Designing a minibinder against shikimate kinase

The target is shikimate kinase from Bacillaceae.

Target sequence: MTDKEKNIYLIGFMGVGKTTIGKQLAEKLNKIFIDLDEYIESKEQRSIKEIFSNNGEVFFRQLESDGLQKLKNESAIIATGGGIVENEQNVNVMKQTGVVIFLNAPFHVLLDRIKHDQSRPLTKGGENGLYKRYYDRLPHYHLAHVHFDTSEQTPDQVCHQIIHHLMYREAEK

Starting binder: QISEEEIELLLAALNPGGSIEDLVKEYAKYRNMDKDSAKYFIDTYEKQTPKDKEYFKRVLAEKILKAEAKQ

Here is the predicted structure of the unmutated complex.
């Protein structure tokens, strides 16, 4: 299978723009867009918050892995939750079944975006907890095939860079 | 499971001069990291503050030790 027929996975910390960029990318490439967290909520008929509260994080991480397995043979743009990389096998599955794109920004940029997003309250542990999660996940994010910085670019500019890279990658095969 | 003493020993053994390149190279052995990703990892690290660099080195050392323990 060519890279055009495989999934494109977007990984990165919360606030980096995975959903916004993913939707625009899907439109430009004429592909289905899937938000993995929304996929899980639909299958569970519950919010992720409810799943965490009732069943805990370990249970949710299993639902993430199960959802990834169910979607691995699609030809979609898949935006993932920021913690999907905490299970090392998820990174392997994504790299085996598609192109993994790390969307990155410096922590202070992400923190500012999170603090100004009224739809999402600060997570457990506040700013320090976010700091620790960011750096703890960062080595796993770097396992992606390719990376793009979103801190000083519009979503449209990032999408054009992604598309250019995907076309170049396909031509070199 | 990973003690602070184990982290300090790994850092002393692999990174006596404080270079991130040796830690990234060691991590890449266990994780099949692409060469371009390794370069970006290093570049990203070098832009961080000394405090953030120190924290990140310790995180990376811990992940190397956990990966070794699984072997």
């Amino acid at each position: 299978m060519t890279d055009k027929e495989k999934n494109i996975y977007l990984i990165g910390f919360m606030g980096v723009g995975k959903t916004t960029i993913g939707k625009q990318l899907a439109e430009k490439l004429n592909k289905i867009f899937i938000d993995l967290d929304e996929y899980i909520e639909s299958k569970e008929q519950r919010s992720i918050k409810e799943i965490f509260s009732n069943n805990g994080e370990v249970f949710f991480r299993q639902l993430e892995s199960d959802g990834l397995q169910k979607l691995k043979n699609e030809s979609a743009i898949i935006a993932t939750g920021g913690g999907i990389v905490e299970n090392e096998q998820n990174v392997n599955v994504m790299k085996q079944t598609g192109v993994v794109i790390f969307l990155n920004a410096p922590f202070h940029v992400l923190l500012d975006r999170i603090k100004h997003d009224q739809s999402r309250p600060l997570t457990k542990g506040g700013e320090n907890g976010l700091y620790k999660r960011y750096y703890d996940r960062l080595p796993h994010y770097h396992l992606a095939h390719v990376h793009f910085d979103t801190s000083e670019q519009t979503p449209d500019q990032v999408c054009h860079q992604i598309i250019h890279h995907l076309m170049y990658r396909e031509a070199e095969k | 499971q990973i003690s602070e003493e184990e982290i300090e020993l790994l850092l002393a053994a692999l990174n006596p001069g404080g270079s991130i390149e040796d830690l990234v190279k060691e991590y890449a052995k266990y994780r099949n990291m692409d060469k371009d990703s390794a370069k970006y990892f290093i570049d990203t690290y070098e832009k961080q503050t000394p405090k953030d660099k120190e924290y990140f080195k310790r995180v990376l050392a811990e992940k190397i030790l956990k990966a070794e323990a699984k072997q």

Every structure here, and every verdict on whether binding goes up, goes down or holds, comes from computation rather than measurement.

1. We begin with R31->I and V59->L, a variant predicted to bind the target much worse than the starting design. The binder's loop residue R31 forms a salt bridge with target E88 and lies against L143, while V59, in binder helix 4, rests on target D136. Isoleucine cannot supply that charge pairing, which may matter, but the variant has no reliable placement and we cannot separate the swaps. The starting design is still the current lead.

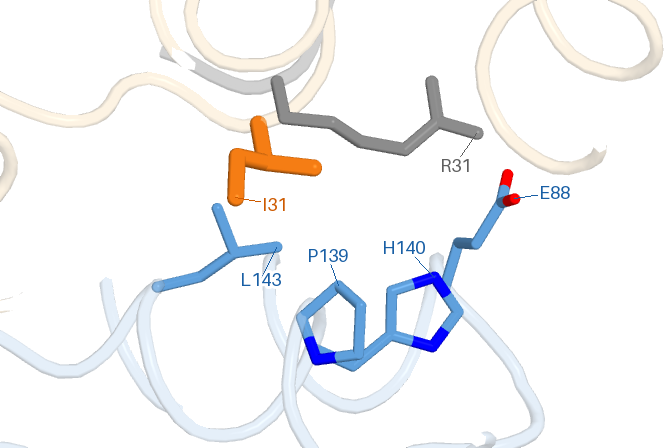
R31->I overlaid on the earlier pose near target E88, P139, H140 and L143, with the old side chain gray, the new one orange and target residues blue. In every panel, a dashed line is a polar contact in that particular model; the text counts only contacts that most of the models share.

2. Next come R31->V and D52->F. On this prediction, they would make binding far weaker. Besides removing the salt bridge again, we replace D52 in binder helix 4, which hydrogen-bonds to target Y131 and Y135. Phenylalanine is bulkier and cannot accept those bonds. Either loss could contribute, though the model finds no convincing complex to inspect. We keep neither swap.

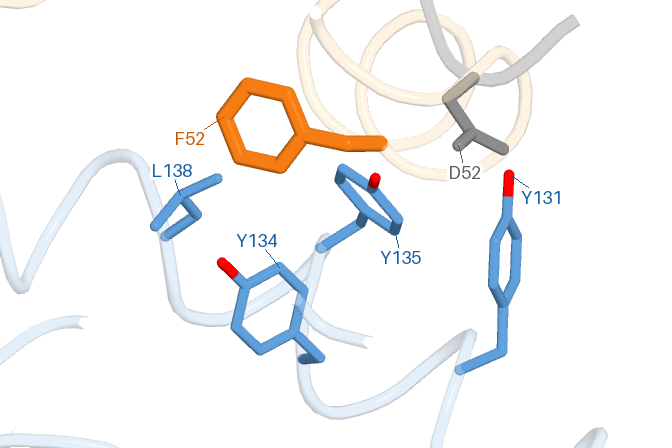
D52->F overlaid on the earlier pose, with target Y131, Y134, Y135 and L138.

3. With Y27->Q and D34->Y, engagement with the target likely fades sharply. Y27, in binder helix 2, sits against target P139 and hydrogen-bonds to H140, whereas the loop residue D34 only grazes target K95, A144 and H145. Losing an aromatic ring against proline is a plausible cost, but so is adding bulk at the edge. The variant's position is too uncertain to tell, and the current lead stays.

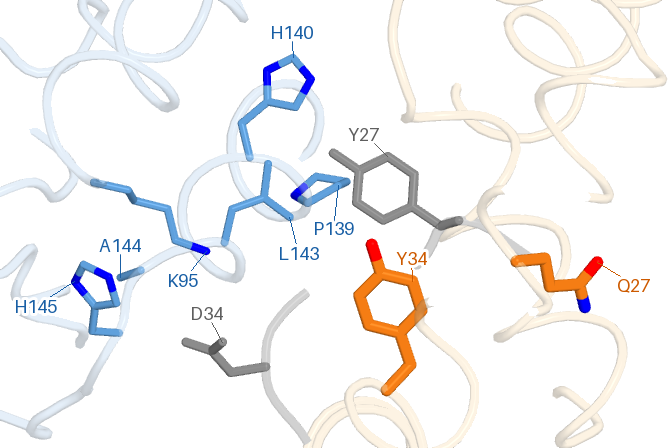
Y27->Q and D34->Y overlaid on the earlier pose, with target K95, P139, H140, L143, A144 and H145.

4. With F41->T and Y45->F, both in binder helix 3, the predicted affinity rises. F41 lies against target P139 and H142; the smaller threonine leaves P139 but stays against H142 and hydrogen-bonds to it. Position 45 has no consistent contact before or after. Nearby, binder S37 gains a bond to the backbone of H142, and binder Y27 trades its bond to target H140 for one to the backbone of P139. A small polar residue may let the helix settle more snugly, although neither swap is tested alone. This variant becomes the current lead.

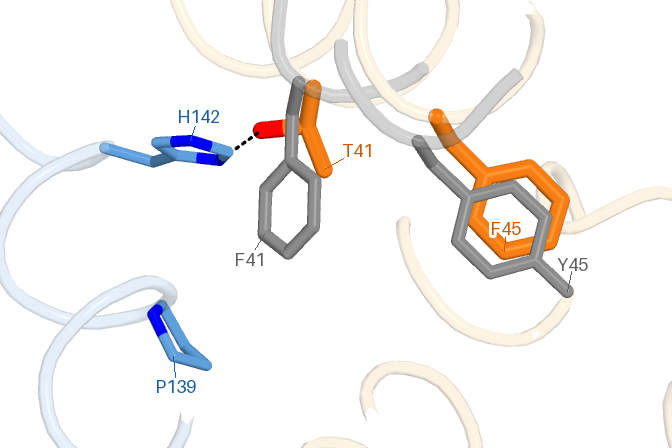
F41->T and Y45->F, with target P139 and H142.

5. The modelled affinity conferred by Y27->W and Y40->R trails far behind that of the current lead. At binder position 27, tryptophan touches target P139 and H140 but gives up L143 and the backbone bond to P139. Y40, in binder helix 3, lies against target F102, H142 and H147 and hydrogen-bonds to N104; arginine retains only H147. A flexible, charged chain probably covers this aromatic patch poorly. New contacts from binder Q48 and K63 apparently do not compensate, so we drop both swaps.

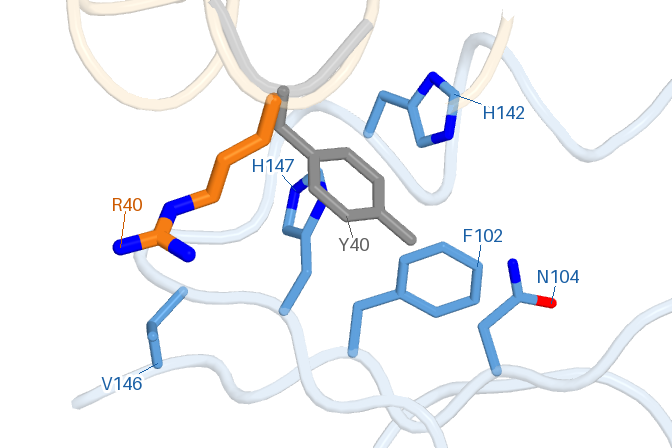
Y40->R, with target F102, N104, H142, V146 and H147.

6. The variant with M33->R and T41->D is expected to bind much worse. Binder M33 provides a nonpolar loop contact with target L143, and T41 has its bond to target H142. Both become charged, and burying a charge is generally costly. That is only a possible explanation, since no dependable binding arrangement emerges. The current lead is unchanged.

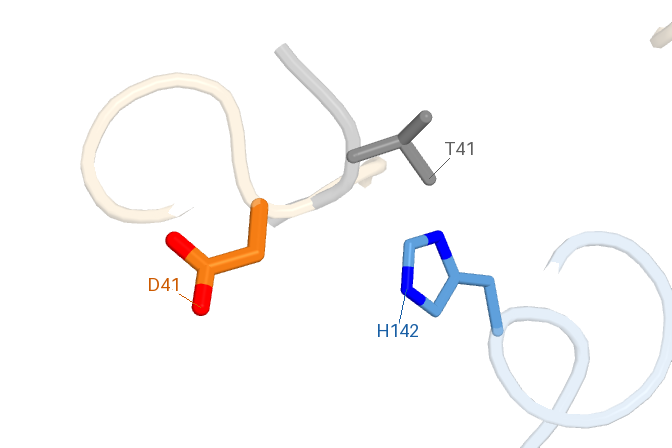
T41->D overlaid on the earlier pose, beside target H142.

7. Now take R31->E and F56->Y, which on this prediction would weaken binding greatly. Glutamate at binder position 31 loses target E88 and L143, and like charges may repel it from E88. F56, in binder helix 4, touches target Y135, L138, P139 and H142, while tyrosine keeps only P139. Its hydroxyl may fit badly on this largely nonpolar surface. Both sites lose contacts, and neither swap goes forward.

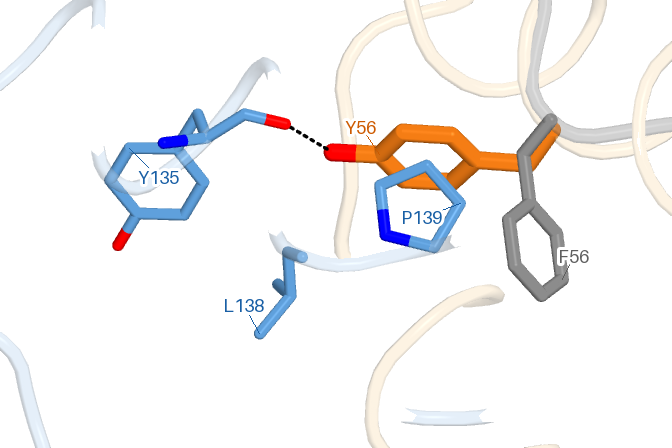
F56->Y with the old binder overlaid on the new pose, showing target Y135, L138 and P139.

8. With Q48->V and K63->A, engagement with the target likely drops steeply. The binder's loop position 48 only brushes target Y135 in either form. K63, in binder helix 4, reaches across target P139 and H140 and hydrogen-bonds to the backbone of D136; alanine loses all of this. Binder F45 gains some contact, but S37 loses its bond to target H142. The shortened lysine seems the likelier cause, and we stay with the current lead.

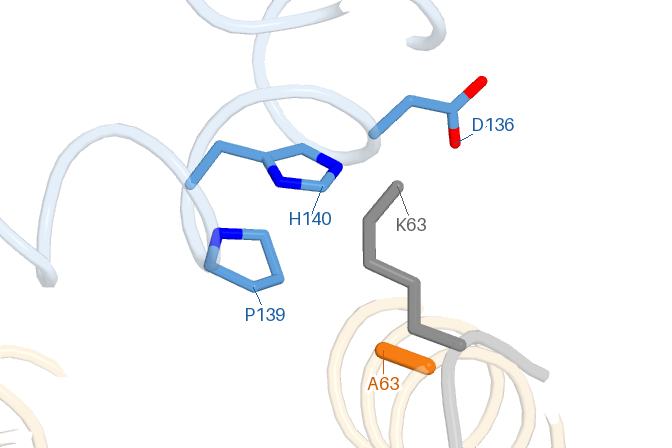
K63->A, with target D136, P139 and H140.

9. With R31->Y and Q48->E, the computed affinity goes up. Binder Y31 gives up the salt bridge, yet its ring lies against target E88, H140 and L143. Binder E48 turns a glancing contact into a hydrogen bond with target Y135. Binder Y27 also regains its bond to H140, while Y40 loses its bond to target N104. So the salt bridge is dispensable in this combination, perhaps because a broad ring and a new hydrogen bond outweigh it. Both swaps enter the current lead.

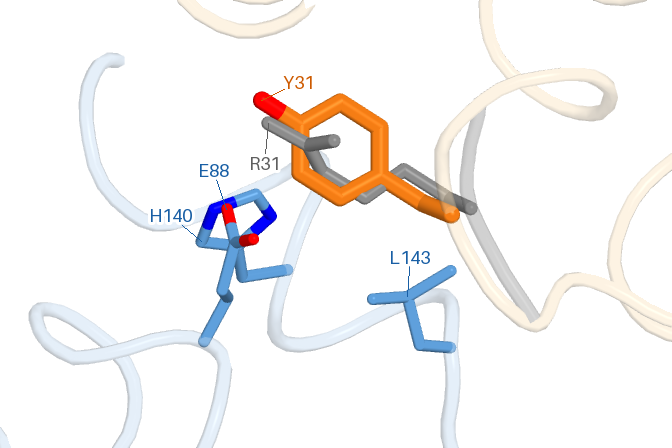
R31->Y, with target E88, H140 and L143.

10. The predicted affinity with Y40->R and K70->R falls well short of the current lead's. Binder R40 keeps target H147 and bonds to the backbone of H145, but loses F102 and H142. At the end of binder helix 4, R70 forms a salt bridge with target E88, which K70 scarcely reaches. These polar gains seem unable to replace the aromatic contacts, and we set the variant aside.

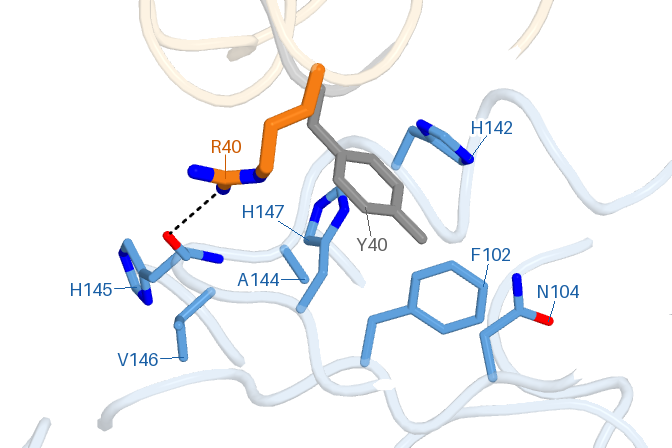
Y40->R, with target F102, N104, H142, A144, H145, V146 and H147.

11. The variant with N32->R and F56->L is predicted to bind about as well as the current lead. The binder's loop loses the backbone bond from position 32 to target K95. Binder L56 preserves contact with target L138 and P139 and adds Y135, suggesting that leucine can stand in for the ring. Elsewhere, binder M33, T44 and F45 gain contacts, while S37 and Y40 lose some. With no clear advantage, the swaps are not adopted.

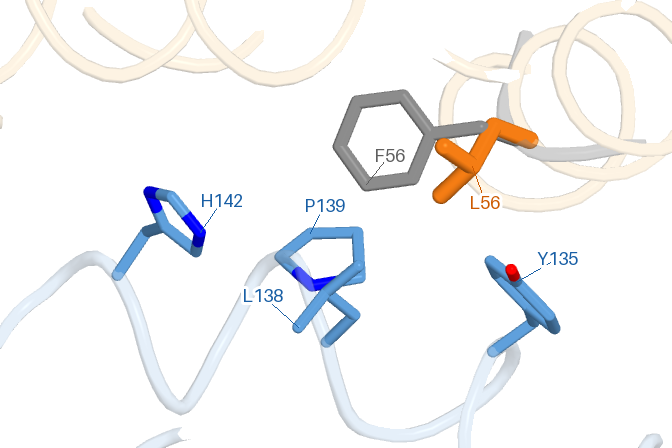
F56->L, with target Y135, L138, P139 and H142.

12. Here we pair P16->G with Y40->R, and the prediction is much weaker binding. The binder's loop position 16 has no lasting target contact either way, though glycine could loosen the fold. Binder R40 again keeps target H147 and loses F102 and H142. Seeing this with different partner swaps strengthens the inference that the ring matters. The current lead holds.

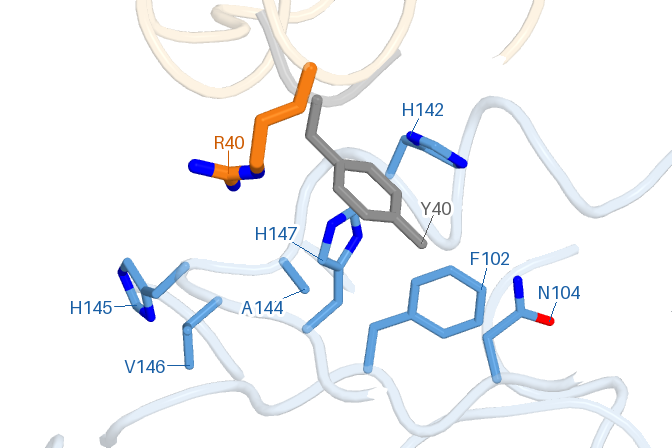
Y40->R, with target F102, N104, H142 and A144 through H147.

13. With N32->R and S37->F, engagement likely falls away markedly. S37, in binder helix 3, hydrogen-bonds to the backbone of target H142 and A144. Phenylalanine has no hydroxyl and needs much more room. We have no trustworthy complex, but N32->R was tolerated in variant 11, so suspicion falls mainly on position 37. Neither swap is kept.

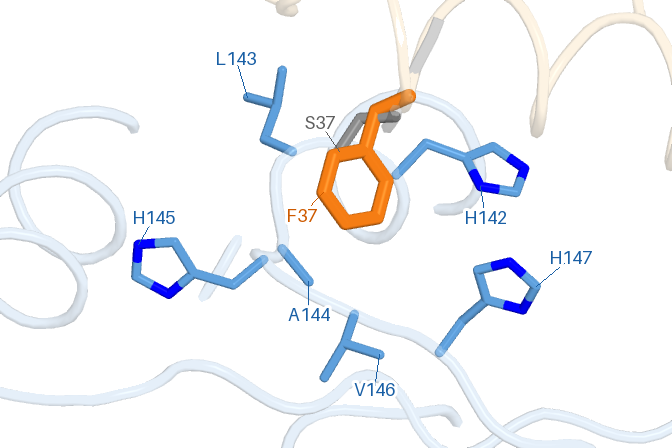
S37->F overlaid on the earlier pose, with target H142 through H147.

14. With Y31->F and S37->V, the expected affinity falls a long way. Binder position 31 retains a ring like the one that meets target E88, H140 and L143, but loses its hydroxyl. Valine at binder position 37, though small, cannot reproduce serine's side-chain hydrogen bonding. That again suggests a need for serine, but the placement is uncertain and Y31->F may contribute. We retain the current lead.

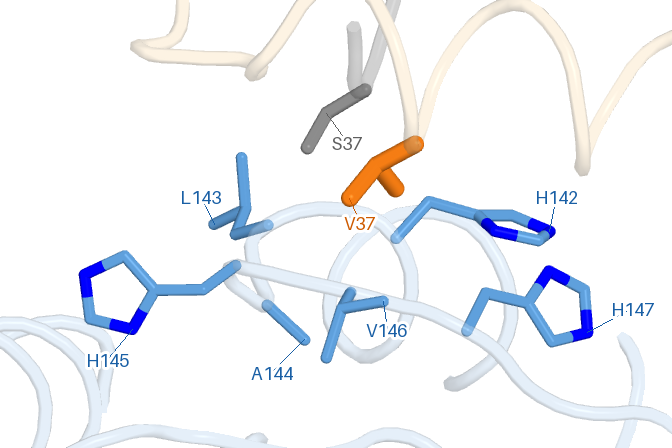
S37->V overlaid on the earlier pose, with target H142 through H147.

15. The modelled affinity with Y55->Q and F56->V is far below that of the current lead. Y55, in binder helix 4, lies along target Y131, K132 and Y135 and hydrogen-bonds to D136; glutamine holds none of these. Binder V56 touches target Y135 but loses L138 and P139, and binder Y27 also loses much of its contact. Shrinking both neighbours probably leaves this target helix poorly covered, so the swaps are discarded.

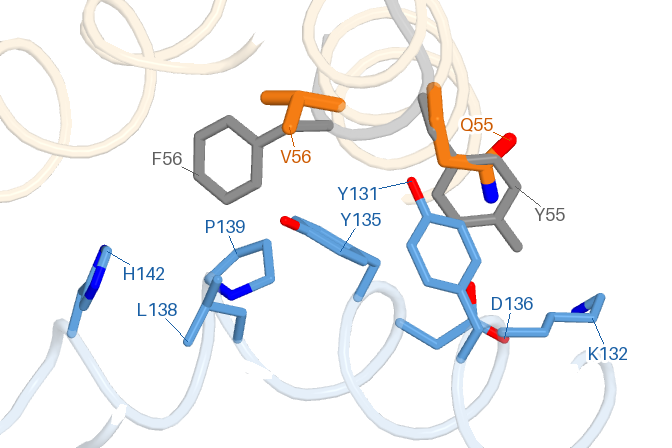
Y55->Q and F56->V, with target Y131, K132, Y135, D136, L138, P139 and H142.

The best design overall is variant 9, carrying R31->Y, F41->T, Y45->F and Q48->E. It has a confidently modelled interface and is predicted to bind far better than the start.

Final binder: QISEEEIELLLAALNPGGSIEDLVKEYAKYYNMDKDSAKYTIDTFEKETPKDKEYFKRVLAEKILKAEAKQ

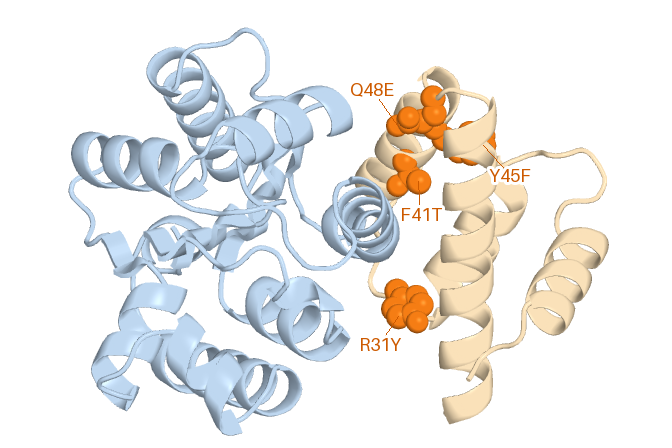
The final complex, with the target pale blue, the binder pale orange and side chains that differ from the start as orange spheres.

So what does this target want? The predictions favor broad coverage of its helical surface from Y131 to L143 and the neighbouring F102 and H147. On the binder, that means tyrosines at 27, 31, 40 and 55, a sizeable nonpolar side chain such as phenylalanine or leucine at 56, and nonpolar support from M33, V59 and L60. They also favor well-placed hydrogen bonds: small S37 and T41 around target H142, acidic E48 and D52 at the target's tyrosines, and long K63 reaching the backbone of D136.

Because the swaps come in pairs, individual preferences remain inferences. Still, the predictions argue most consistently against arginine at binder position 40 and nonpolar replacements at 37. They also discourage small aliphatic or acidic residues at 31, shortening 55, 56 or 63 too far, and trading aromatic coverage for a new polar bond.